The target is phosphoribosylglycinamide formyltransferase 1 from Alphaproteobacteria.

Target sequence: MRKIGFLLSAGGSACFQGLNLAQLKKEEVAIIVDREGGAADGARNLGIDLHYANGMTRSELSQSVLDIARENEIDCLVMLFSRLVGKPLLGNMPVLNIHPSLLPSFPGLDGVAPAAEAQMPFQGATLHLADDGMDTGPVLAQAVSAIHGTSDIGARQSVAFALKSALVALAIDWWRERVDFSAPLNDLRRGLPVPLAYNSFVSHGFFDRGLEGRSADLLEKKFLALSR

Starting minibinder sequence: GDDEVEAYLRQMFVVIRLLVRAIRRLDDPERRERLFRRVFAHYLDQFDRHFRRHGYVHHYRRALRRFLRFFSEARKEVFRR

All structures and outcomes here are computed rather than measured, so every effect on binding is a prediction.

## Mutant 1

Is the Val39→Met + His50→Trp mutant predicted to bind the target more strongly than the starting design?

Prediction: Yes, it appears to bind more strongly. Both positions lie in the binder's second helix. Val39 rests against target Phe122, whereas Met39 has no lasting contact, and position 50 has none before or after. The contacts do not explain the gain, and neither mutation can be credited alone. Both enter the running best.

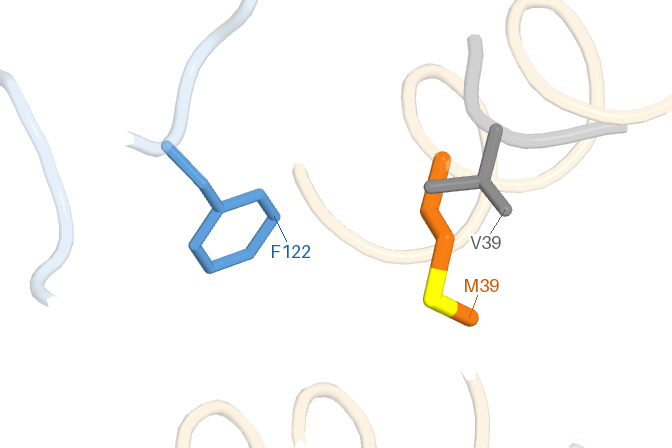
Val39→Met beside target Phe122, with the old side chain gray, the new one orange and the target blue. Here and below, any dashes link polar atoms that lie close in one sampled model; the description keeps to bonds found in a majority of the models.

## Mutant 2

True or false: relative to the running best, Leu18→Phe + Gln46→Asn would favor binding.

Prediction: False; it would disfavor binding. Leu18, in the binder's first helix, lies against target Gln142 and Val144. Gln46, in the second, touches target Pro104 and hydrogen-bonds to Ser105. The mutant cannot be placed reliably on the target, so whether the bulkier ring or the shorter amide is responsible stays open.

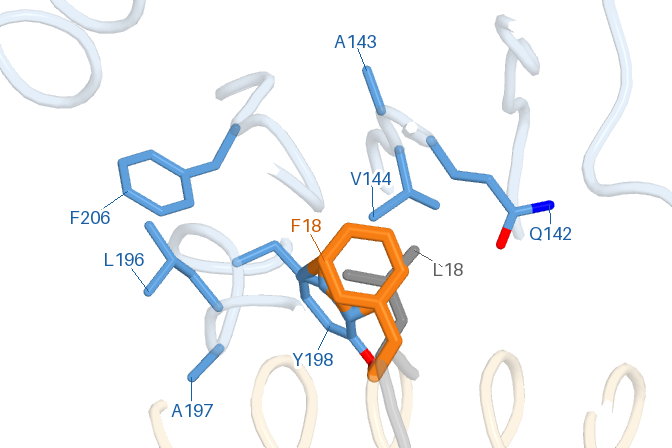
Leu18→Phe with target residues including Gln142, Ala143 and Val144.

## Mutant 3

What's the effect of Val15→Ala on binding?

Prediction: Positive. This first-helix position touches target Leu102 with either side chain, but its neighbors gain contacts: binder Gln11, Met12 and Leu18 now reach target Leu103, Pro104 and Ala143, respectively. Trimming valine to a methyl group probably lets the helix settle closer. Ala15 is carried forward.

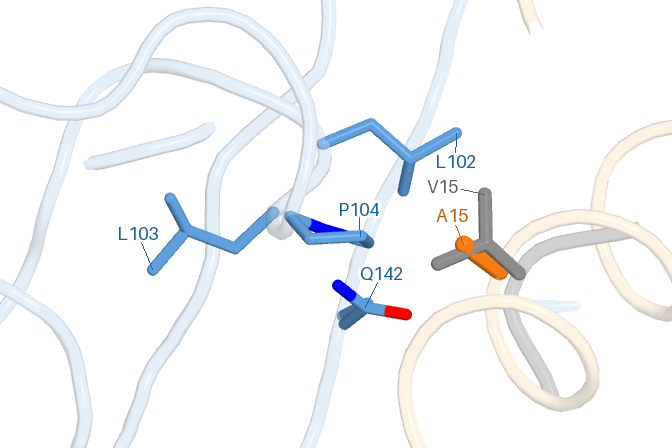
Val15→Ala among target Leu102, Leu103, Pro104 and Gln142.

## Mutant 4

Is Leu18→Ile + Leu19→Ile expected to tighten binding?

Prediction: No, binding appears weaker. In the binder's first helix, position 18 keeps target Gln142 and Val144 but loses Ala143 and Val202, while position 19 keeps target Leu102 and Phe122 but loses Val144. Binder Gln11 also leaves target Leu103. Isoleucine branches nearer the backbone than leucine and may cover this surface less well, though the two mutations are not separated.

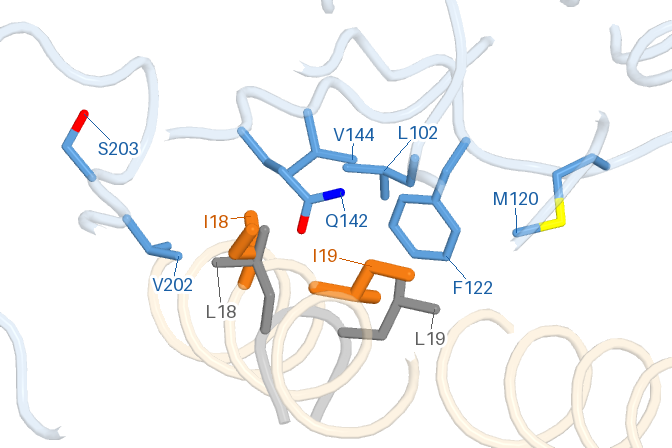
Leu18→Ile + Leu19→Ile with target residues including Leu102, Phe122, Val144 and Val202.

## Mutant 5

True or false: Leu26→His would improve on the running best.

Prediction: False; binding would be about the same. Leu26 sits in a binder loop without a persistent partner, and histidine only grazes target Ala146. Little is gained or lost, and Leu26 stays.

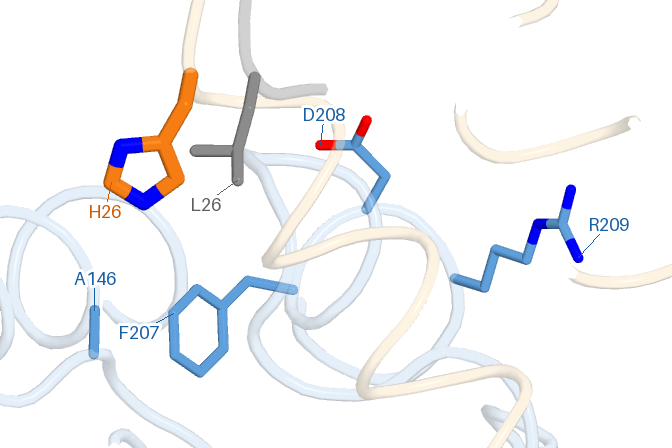
Leu26→His with target Ala146, Phe207, Asp208 and Arg209.

## Mutant 6

How does Ala22→Met + His42→Tyr affect binding?

Prediction: Negatively. Ala22 in the binder's first helix just brushes target Val144, while methionine spreads over Val144, Ser145 and Ala146. In the second helix, Tyr42 retains histidine's hydrogen bond to target Ser105 and its contacts with Phe106 and Met120. However, binder Gln46 loses its hydrogen bonds to target Ser105, and binder Leu35 leaves target Phe122. One or both larger side chains may be disturbing the surrounding fit.

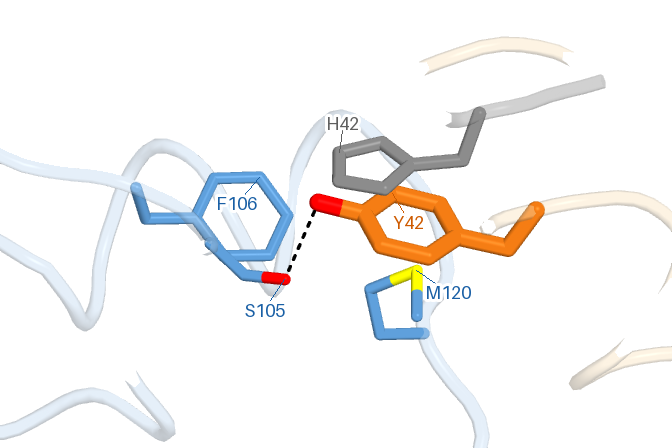
His42→Tyr beside target Ser105, Phe106 and Met120.

## Mutant 7

Is the Gln11→Val + Gln46→Val mutant predicted to bind more strongly?

Prediction: No, it appears to bind more weakly. In the binder's first helix, position 11 keeps target Val139 but no longer reaches Leu103 or Pro104. In the second, position 46 keeps target Pro104 and gives up its hydrogen bonds to Ser105. Binder Tyr43 picks up contact with Pro104 and a hydrogen bond to Ser105, and binder His42 also closes on that serine. Either shortened side chain could account for the net loss.

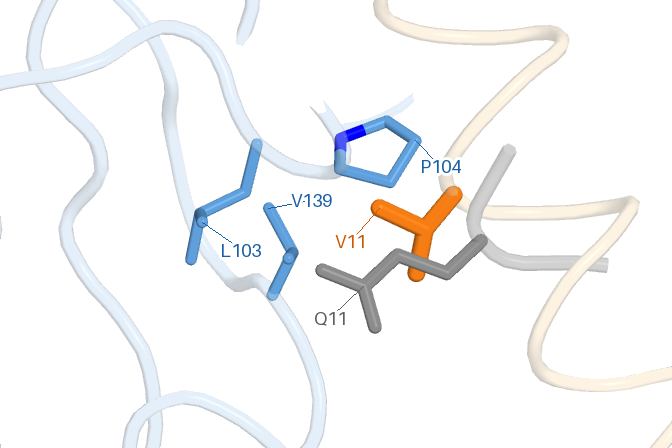
Gln11→Val with target Leu103, Pro104 and Val139.

## Mutant 8

True or false: Ala15→Leu + Leu26→Tyr would favor binding over the running best.

Prediction: False; it would strongly disfavor binding. Binder Ala15 sits against target Leu102, while binder loop residue Leu26 has no stable contact. No dependable bound arrangement emerges for the mutant. Crowding at position 15 is a reasonable suspect, since even valine fares worse than alanine there, but the tyrosine cannot be cleared.

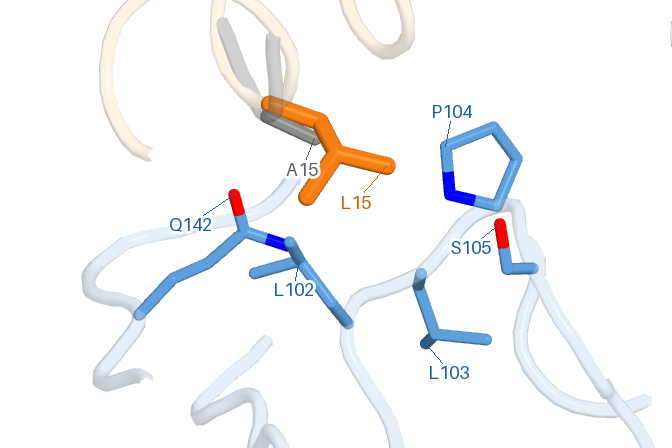
Ala15→Leu, laid onto the earlier design's pose, near target Leu102, Leu103, Pro104, Ser105 and Gln142.

## Mutant 9

What verdict describes the effect of Leu35→Phe on binding?

Prediction: Neutral. Leu35, in the binder's second helix, already covers target Pro121 and Phe122. The ring keeps both and adds Ala146, and binder Arg38 gains packing against target Gln119. Leucine seems to supply enough hydrophobic surface here, and it is retained.

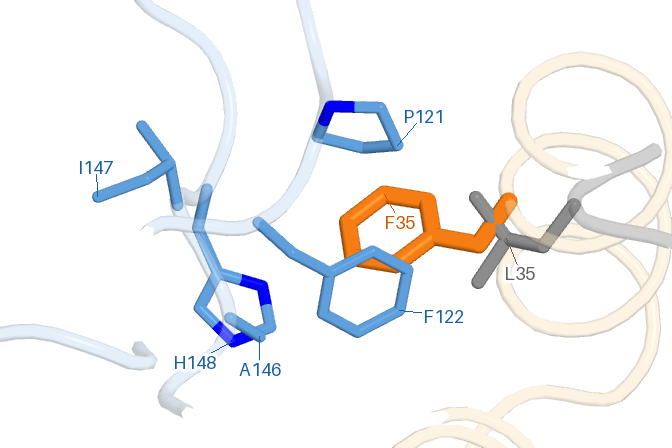
Leu35→Phe with target Pro121, Phe122, Ala146, Ile147 and His148.

## Mutant 10

Is the Val14→His mutant expected to hold the target more tightly?

Prediction: No, it appears comparable. Val14, in the binder's first helix, skims target Gln142. Histidine makes fuller contact with it, and the binder shifts on the target. The larger side chain seems to be accommodated without benefit, so it is not adopted.

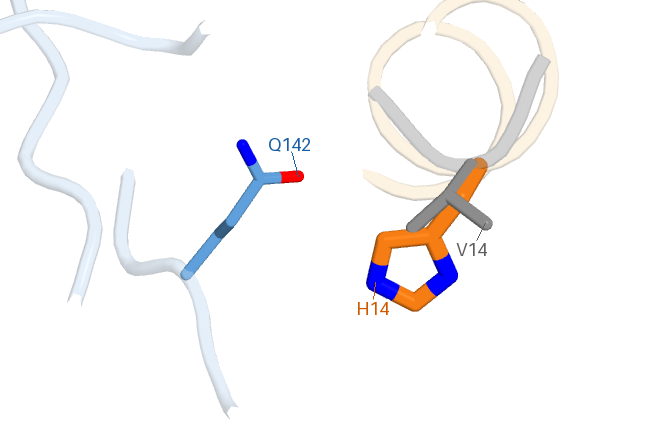
Val14→His beside target Gln142.

## Mutant 11

True or false: relative to the running best, Tyr8→Ser would strengthen binding.

Prediction: False; it would weaken binding. Tyr8, early in the binder's first helix, lies against target Pro104, and serine loses that contact. Binder Gln11 also leaves target Leu103 and Pro104, while binder Gln46 moves a hydrogen bond from the backbone of target Ser105 to that of Pro104. Aromatic rings pair well with proline, so the missing ring is a likely cause.

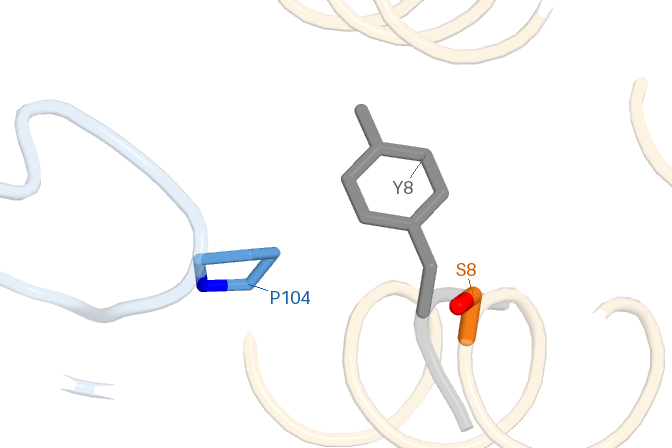
Tyr8→Ser beside target Pro104.

## Mutant 12

What's the effect of Ala22→Thr + His42→Trp on binding?

Prediction: Negative, and strongly so. Binder Ala22 scarcely meets target Val144, whereas binder His42 hydrogen-bonds to target Ser105 and nestles against Phe106 and Met120. The mutant's placement is too uncertain to read new contacts. Tryptophan may be too large for that site, and threonine suits a helix less well than alanine; either could contribute.

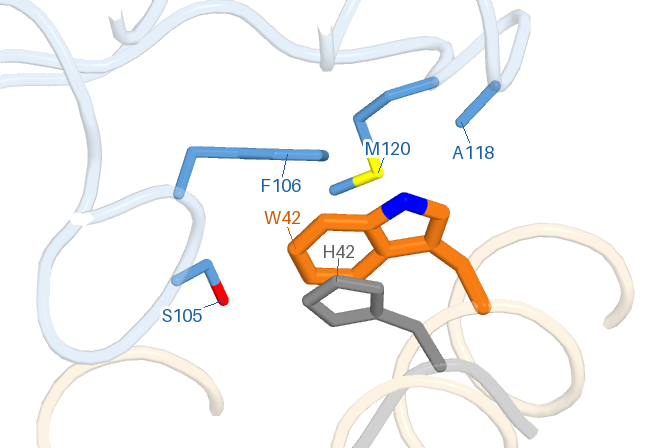
His42→Trp with target Ser105, Phe106, Ala118 and Met120.

## Mutant 13

Is the Val14→His + Tyr43→Gln mutant predicted to bind more strongly?

Prediction: No, it appears to bind far more weakly. Binder position 14 stays in light contact with target Gln142 and now brushes Ala197. Position 43, in the binder's second helix, trades glancing contacts with target Leu102 and Ser105 for equally faint ones with Ser105 and Met120. Binder Gln46 loses Ser105 altogether. Since Val14→His alone is neutral, suspicion falls on removing the ring at position 43, by itself or in combination.

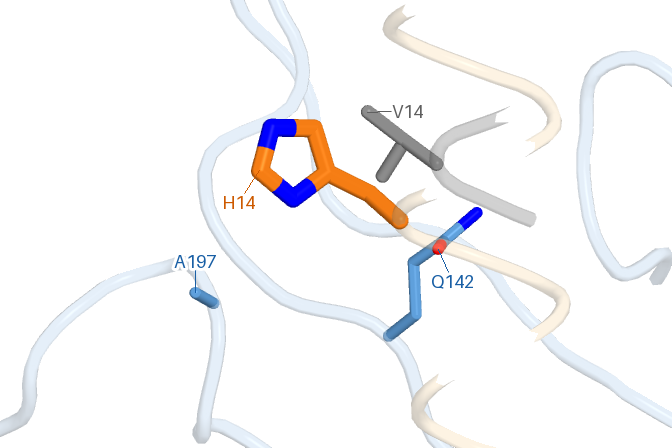
Val14→His with target Gln142 and Ala197.

## Mutant 14

True or false: Ala15→Tyr + Arg25→Thr would favor binding.

Prediction: False; it would greatly disfavor binding. The binder sits differently, with position 15 leaving target Leu102 for Phe122, Val144, Ser145 and Ala146. Arg25, at the end of the binder's first helix, touches target His204 and hydrogen-bonds to the backbone of Ser203, whereas threonine only grazes target Ala216. Tyrosine probably cannot fit in alanine's space, though losing the arginine may matter too.

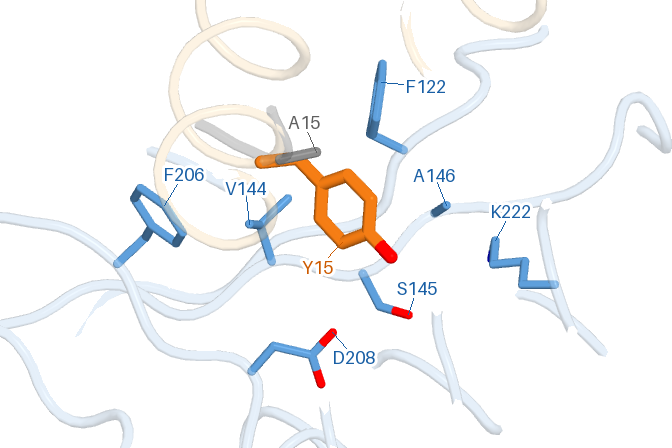
Ala15→Tyr, with the old binder laid onto the new pose, near target Phe122, Val144, Ser145 and Ala146.

## Mutant 15

What is the effect of Val14→Asn on binding?

Prediction: Positive. This first-helix position exchanges a faint touch on target Gln142 for packing against Gly205. Salt bridges also form between binder Arg21 and target Asp208, and between binder Arg25 and target Glu220. The small polar amide may suit this spot better than valine or histidine, though how much the bridges add is unclear. Asn14 joins the running best.

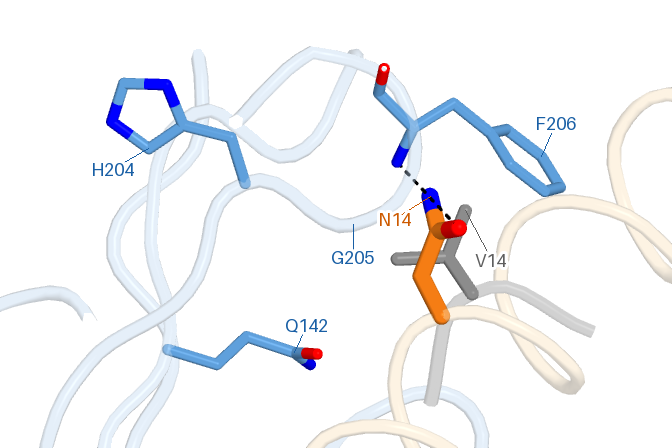
Val14→Asn with target Gln142, His204, Gly205 and Phe206.

## Mutant 16

Is Ala15→Met expected to give stronger binding?

Prediction: No, binding appears much weaker. Binder Ala15 fits against target Leu102, but with methionine no convincing complex forms in the model. This time the mutation stands alone, which supports the inference that the first helix has room only for a small side chain here. Even a flexible one seems too much.

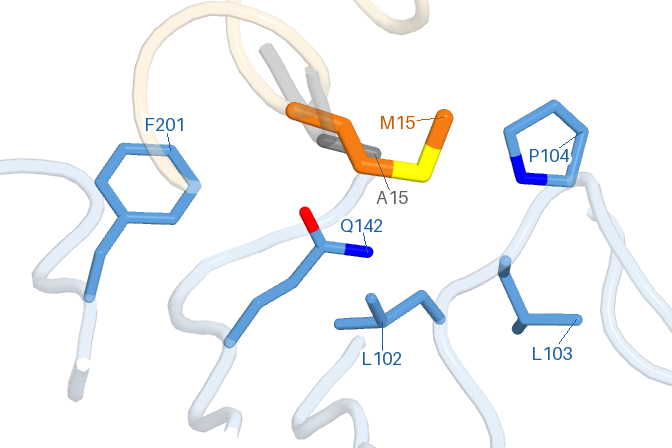
Ala15→Met among target Leu102, Leu103, Pro104, Gln142 and Phe201.

## Mutant 17

True or false: relative to the running best, Arg10→Leu would favor binding.

Prediction: False; binding would be essentially unaffected. Arg10, in the binder's first helix, leans on target Phe206 but lies near the like-charged target Arg189. Leucine keeps no regular contact, and the salt bridges from binder Arg21 and Arg25 disappear. Relief from repulsion may offset these losses, or they may all matter little. Arg10 stays.

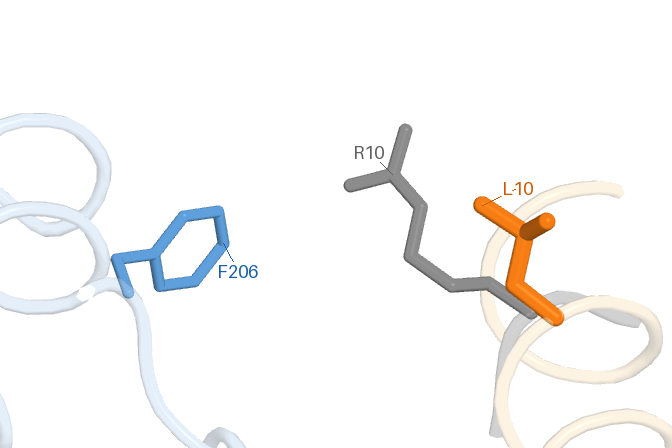
Arg10→Leu beside target Phe206.

## Mutant 18

What's the effect of Tyr43→Phe + Gln46→Val on binding?

Prediction: Positive, and by a wide margin. In the binder's second helix, Tyr43 only skims target Leu102 and Ser105, but phenylalanine settles against target Pro104, Ser105 and Phe122. Binder Val46 keeps Pro104 while giving up glutamine's hydrogen bonds to Ser105. Elsewhere, binder Leu26 reaches target Ala146, and binder Arg31 and Arg38 hydrogen-bond to the backbones of target Ile147 and Ala118, respectively. Binder Gln11 loses target Leu103, and binder Arg25 its bridge to target Glu220.

Dropping the hydroxyl and shortening its neighbor may let the ring seat more deeply. Gln46→Val also appears in the unfavorable mutant 7, and Tyr43→Phe is never tried alone, so the credit goes to the pair. Both are kept.

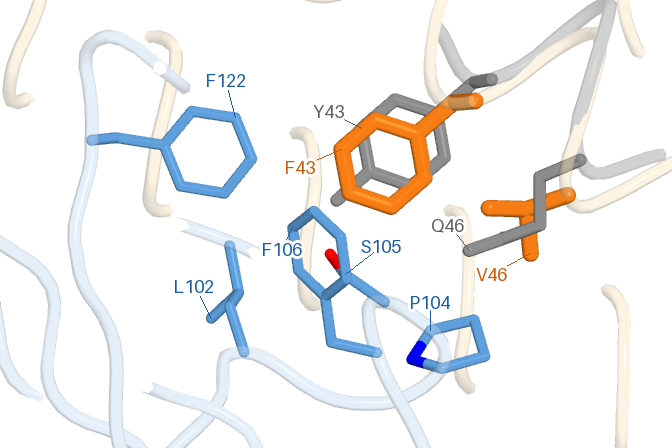
Tyr43→Phe + Gln46→Val with target Leu102, Pro104, Ser105, Phe106 and Phe122.

## What the predictions favor

The best design overall carries Val14→Asn + Val15→Ala + Val39→Met + Tyr43→Phe + Gln46→Val + His50→Trp. It is predicted to bind far better than the start, with a confidently modelled interface.

Final sequence: GDDEVEAYLRQMFNAIRLLVRAIRRLDDPERRERLFRRMFAHFLDVFDRWFRRHGYVHHYRRALRRFLRFFSEARKEVFRR

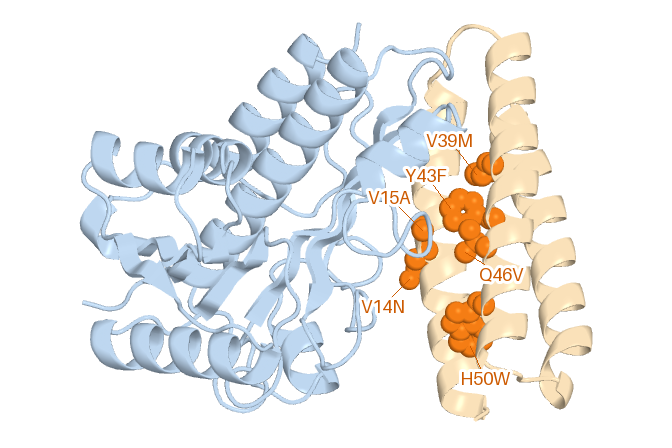
The final complex, with the target pale blue, the binder pale orange and side chains that differ from the start as orange spheres.

The predictions favor two helices fitted closely over target Leu102, Pro104, Phe122 and Val144. On the binder's first helix, that means a ring at position 8, a small alanine at 15 and leucines at 18 and 19. Asparagine is preferred at 14, while binder Arg21 pairs with target Asp208.

On the binder's second helix, they favor leucine or phenylalanine at 35, histidine at 42 to hydrogen-bond with target Ser105, and the nonpolar pair Phe43 and Val46 against target Pro104. Binder Arg31 and Arg38 add hydrogen bonds to the target's backbone. Binder Met39 and Trp50 help as a pair, for no evident reason.

The clearest things to avoid in the binder are bulk at 15 and loss of the ring at 8. Larger rings at 42, glutamine at 43, valine at 11 and replacements for the leucines at 18 and 19 also look unfavorable, though only paired mutations test them. Extra contacts alone do not ensure better predicted binding; what this target appears to reward is side chains sized to let both helices sit close.